# Fitting a nanobody to a PilT domain protein

The site on this PilT domain protein from Pseudomonadota posed a mixed chemical problem. Its helices, strands and loops presented hydrophobic side chains among charged residues and exposed backbone, so a binder had to cover greasy surface without leaving polar groups unpaired. All structures and outcomes here were computed by a prediction model, and none was measured in a laboratory.

Target sequence: MSGKYLVDTHILLWVLNADSRLSDHHRDIFLAGREVIISAVSVAEIAIKKSIGKVTLTGDVVDILRSNGIPILGINELHAARLEHLPLHHRDPFDRLLVAQAQIEGLTLVTADRQFSSYDVALV

Starting nanobody: QVQLVESGGALVQPGGSLRLSCAASGFDVKGSGVRWYRQAPGKEREWVAYIFISDMFKSYEDSVKGRFTISRDDARNTVYLQMNSLKPEDTAVYYCAKKVVLDGLKTAISWGQGTQVTVSS

Numbering ran sequentially along each chain, without an antibody scheme. Each candidate was made from the best design so far, the incumbent, and compared with it.

## CDR3 and CDR1 along the target's N68 to L73

The first candidate carried L105S and T107M in CDR3. Binder L105 had rested on target I37, P71 and L73, and binder T107 on the same proline. Computed binding went down, and the starting design stayed. The serine only grazed target I72, while the methionine lay against target G69. Lost hydrophobic cover probably outweighed new backbone hydrogen bonds nearby, although the two mutations were not separated.

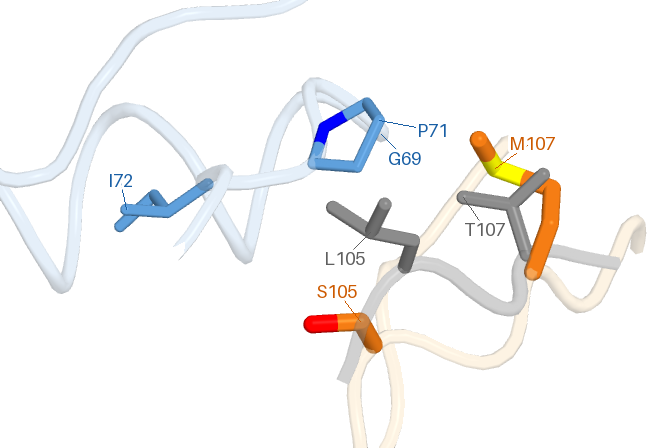
L105S and T107M near target G69, P71 and I72, with the old binder laid onto the new pose (old side chains gray, new ones orange, target residues blue). Each close-up shows one of several predicted models, with close polar atoms joined by dashes; the description keeps to bonds found in a majority of the models.

Next came G33Y in CDR1 and K58Q in CDR2, whose original residues made backbone hydrogen bonds to target N68 and R27, respectively. The pair lowered computed binding and was dropped. The nanobody could not be placed reliably, so crowding by a ring in place of glycine remained only a possibility.

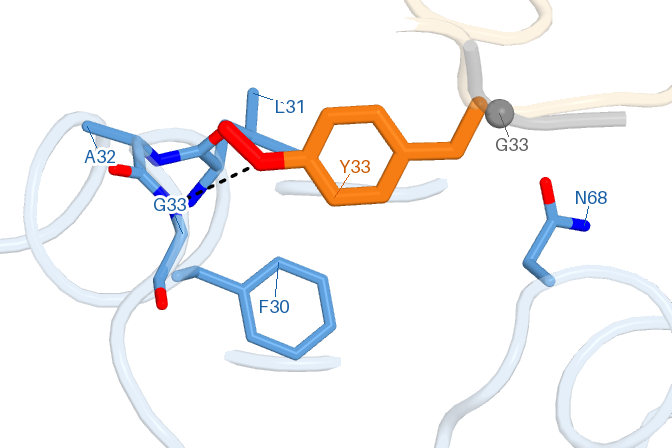
Binder G33Y near target F30, L31, A32 and N68.

## CDR2 and CDR3 on the hydrophobic patches

F57M changed a CDR2 phenylalanine that lay against target V15, L22, R27 and L31. Computed binding went up, making this candidate the incumbent. The methionine rested on just target V15 and L31, so a flexible chain may have fitted between these residues more comfortably than a rigid ring.

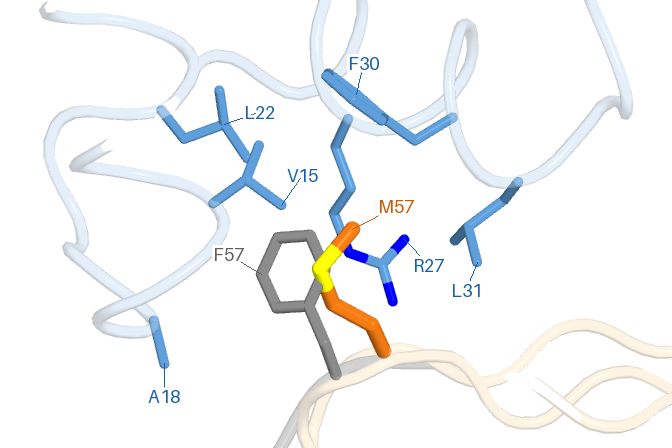
F57M among target V15, L22, R27 and L31.

Another candidate combined M56D, K58Y and L105V. Binder M56 had made a backbone hydrogen bond to target R27, binder K58 had brushed target R27 and L31, and binder L105 had covered target M1, P71 and L73. Computed binding fell, and none was kept. The aspartate made no lasting contact, the tyrosine took over the backbone bond, and the valine retained target P71 and L73. No single cause stood out.

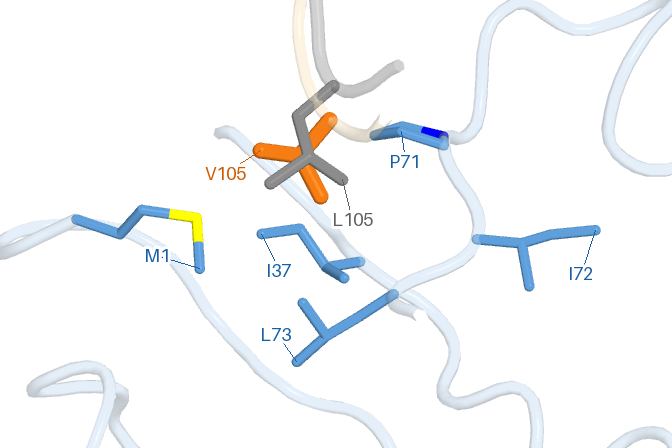
L105V near target M1, I37, P71 and L73.

F52L, K99Y and V100Y spanned both loops. Binder F52 had nestled against target V15, F30 and N68. In CDR3, K99 had leaned on target G69 and bonded to its backbone, while binder V100 skimmed that glycine. Computed binding dropped sharply, so the incumbent stood. No trustworthy pose emerged. Leucine may have underfilled the ring's space, or the tyrosines may have crowded the loop.

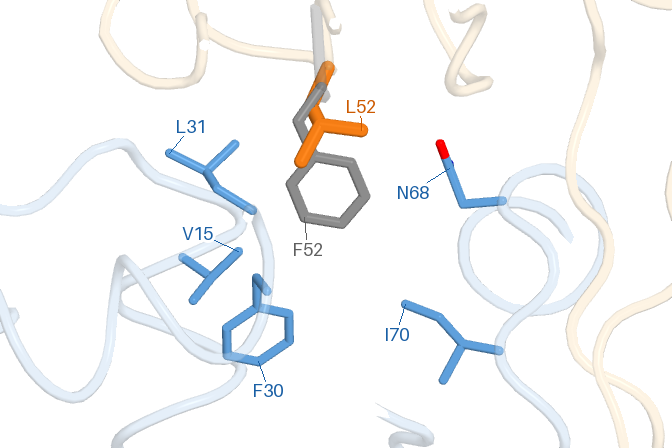
F52L near target V15, F30 and N68, with the variant laid onto the earlier design's pose.

S54V, V101N and G104W followed. Binder V101 had pressed against target R66 and G69, whereas the serine and glycine had lightly touched target A18 and P71, respectively. The set was discarded after a large fall in computed binding. With the pose uncertain, a polar amide on a packing surface and a bulky replacement for a loop glycine were both plausible causes.

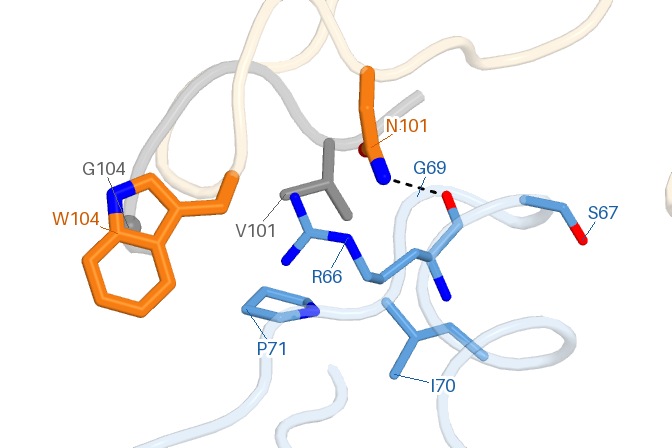
V101N and G104W near target R66, G69 and P71.

## Around the target's R27 to R34

K30R altered a CDR1 residue with no stable target contact, and its companion Y50G removed a CDR2 ring that sat on target L31. Computed binding rose, and both joined F57M in the incumbent. The new arginine also lacked a stable contact, and the glycine scarcely reached target L31. However, the unchanged binder R35 now lay on that leucine and hydrogen-bonded to the backbone of target F30 and L31. Removing the ring probably let it reach those carbonyls, though Y50G was never tested alone.

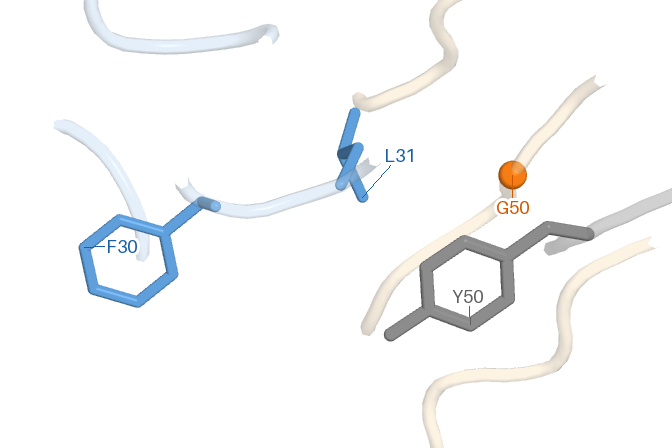
Y50G beside target F30 and L31.

K58D and K99Q replaced two lysines. The former had grazed target R27 and L31, while the latter had bonded to the backbone of target G33 and R34 and rested on target G69. Computed binding went down, and the lysines stayed. The aspartate made a backbone hydrogen bond to target R27, and the glutamine bonded to the backbone of target G69 instead. Lysine's reach and charge may have suited position 99 better, but an acid near target D28 could also have hurt.

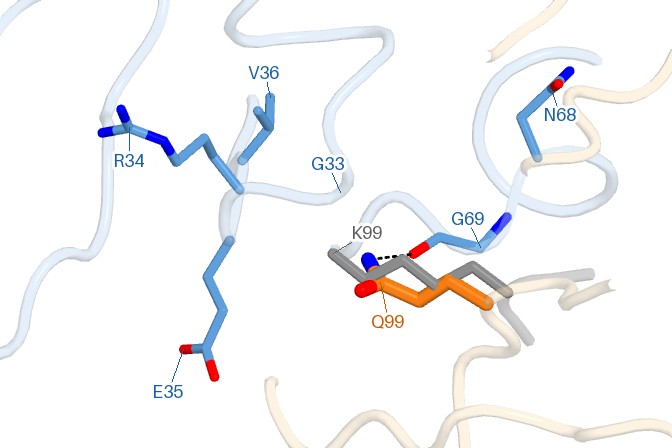
K99Q near target G33, R34 and G69.

## The binding loops and their margins

M56I concerned a CDR2 methionine that by now just brushed target A18. Computed binding held about level, leaving the incumbent in place. Isoleucine sat more closely on that alanine, but this small contact apparently added little.

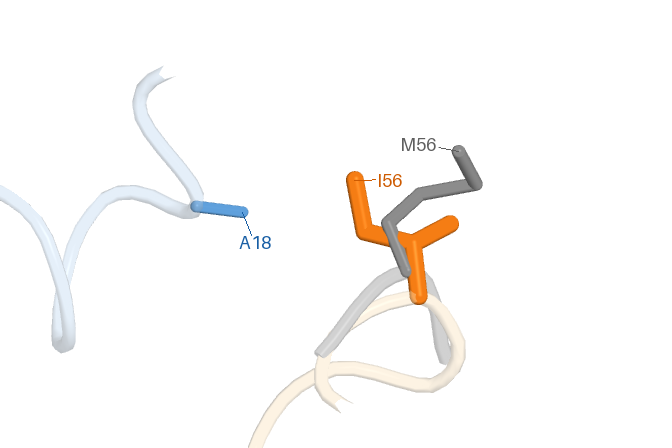
M56I beside target A18.

F52Q, K99V and G104F came together. Binder F52 had contacted target V15, F30, L31, N68 and I70, the lysine had bonded to the backbone of target G33 and R34, and the glycine had skimmed target P71. Computed binding fell steeply, and nothing was carried forward. The prediction gave no dependable placement. Glutamine seemed a poor match for such hydrophobic surroundings, although either CDR3 mutation could have contributed.

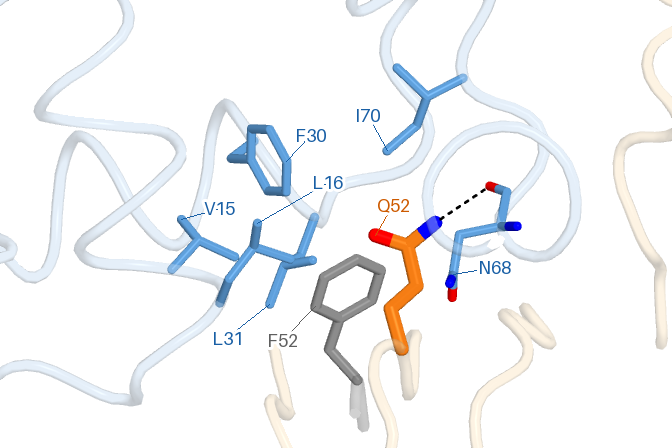
F52Q among target V15, F30, L31, N68 and I70.

V34I in CDR1, with D103S and I109D in CDR3, changed residues that made no persistent target contact. Computed binding went up, and all three entered the incumbent. The replacements made no such contact either. Binder K99 settled against target G33 and lost its bond to target R34, which did not explain the gain. An indirect effect on loop shape was possible.

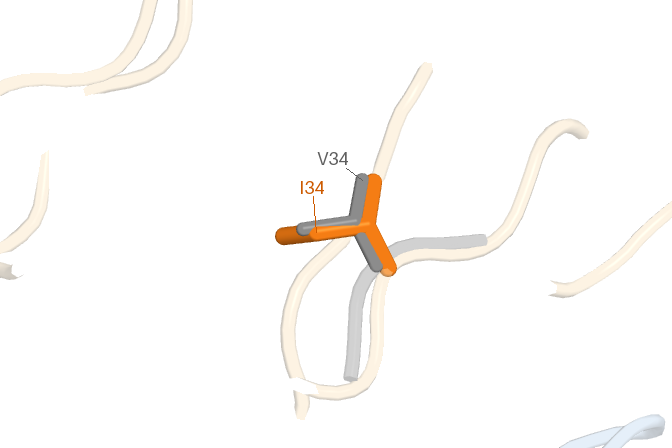
V34I, with no target residue close enough to be drawn.

## The patches around target P71 and V15

L105V, now alone, shortened the side chain covering target I37, P71 and L73. Computed binding was essentially unchanged, so leucine remained. Valine kept those contacts and added target M1, suggesting that either aliphatic residue sufficed. The earlier loss with L105V therefore more likely came from M56D or K58Y, although the background had since changed.

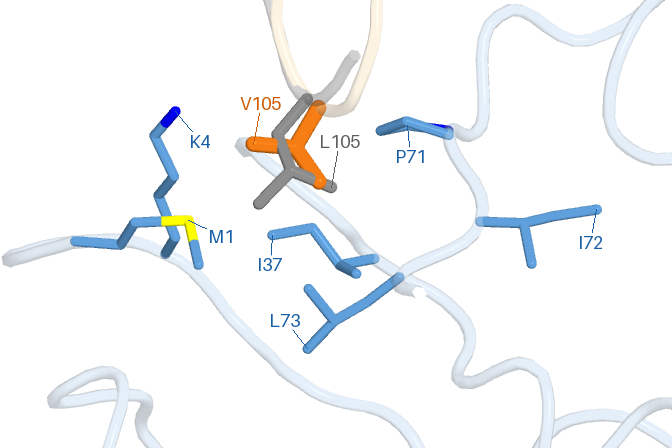
L105V against target M1, I37, P71 and L73.

S54T and M57F were paired in CDR2, where the serine had grazed target A18 and the methionine now lay against target V15, A18, L22 and R27. Computed binding went far down, and the incumbent held. Threonine kept the same faint contact. Phenylalanine gave up target A18 and reached target F30 and L31, perhaps at the cost of a strained fit.

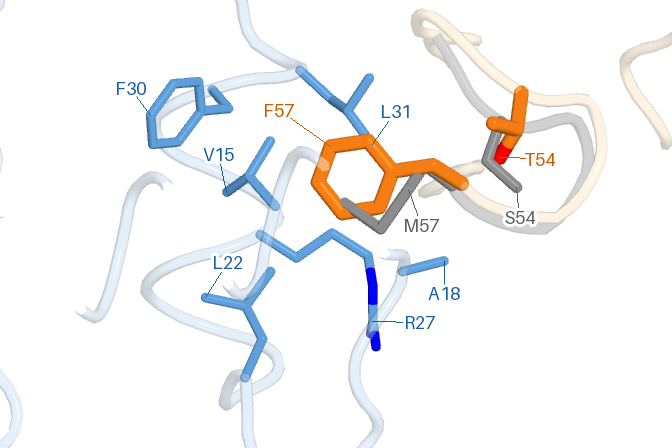
M57F and S54T near target V15, A18, L22, R27 and L31.

The next candidate carried I53V, V101I and G104D. Binder I53 had rested on target I64, binder V101 had covered target G69, I70 and P71, and the glycine had brushed that proline. Computed binding plunged, and all three were set aside. No reliable pose was found. Replacing the glycine may have distorted CDR3, though either aliphatic swap could have mattered.

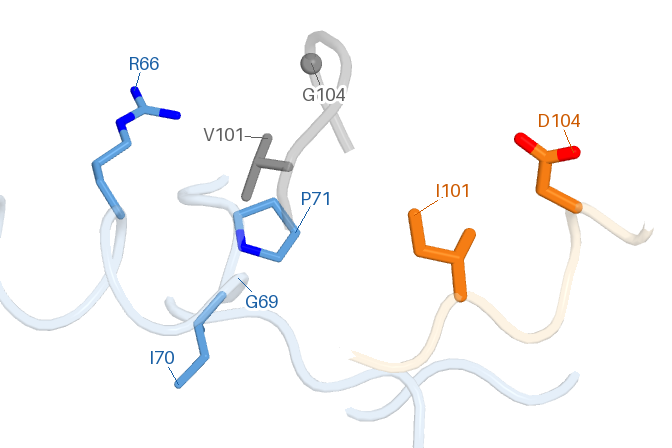
V101I and G104D near target G69, I70 and P71, with the variant laid onto the earlier design's pose.

M57F by itself replaced the methionine lying on target V15, A18, L22 and R27. Computed binding declined, and methionine was retained. The ring made the same contacts as in the paired candidate, whose larger loss suggested an added cost from S54T. Methionine had now been favored in both directions of the swap, consistent with fit mattering more than breadth of contact.

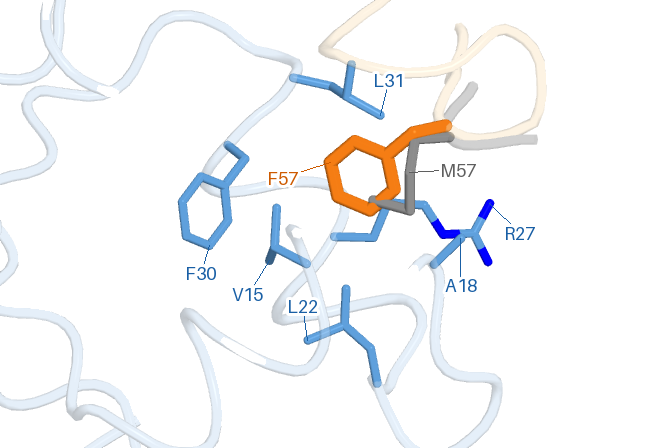
M57F among target V15, A18, L22, R27, F30 and L31.

## The whole interface

The best design carried K30R, V34I, Y50G, F57M, D103S and I109D. Its interface was predicted with confidence, and its computed binding stood far above that of the start.

Final nanobody: QVQLVESGGALVQPGGSLRLSCAASGFDVRGSGIRWYRQAPGKEREWVAGIFISDMMKSYEDSVKGRFTISRDDARNTVYLQMNSLKPEDTAVYYCAKKVVLSGLKTADSWGQGTQVTVSS

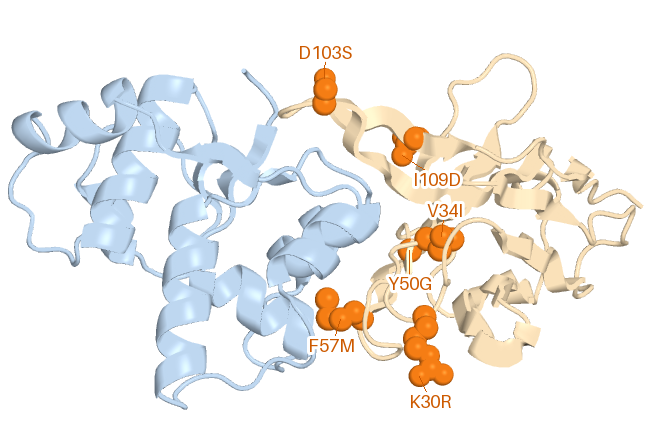
The final complex, with the target pale blue, the binder pale orange and side chains that differ from the start as orange spheres.

The predictions favored hydrophobic cover on two patches. Around target V15, that meant the binder's aromatic F52 and flexible M57, with I53 nearby on target I64. Around target P71, it meant binder V101 and an aliphatic residue, leucine or valine, at 105. They also favored long, basic side chains at binder R35, K98 and K99 bonding to target backbone, with G50 apparently leaving room for the arginine, while binder G31 and G33 offered their own backbone to target N68.

The clearest thing to avoid was phenylalanine at binder position 57. Serine at 105 also accompanied a fall in computed binding, as did every replacement of binder F52, K58, K99, V101 or G104, but these always came with other mutations, so their individual costs remained uncertain.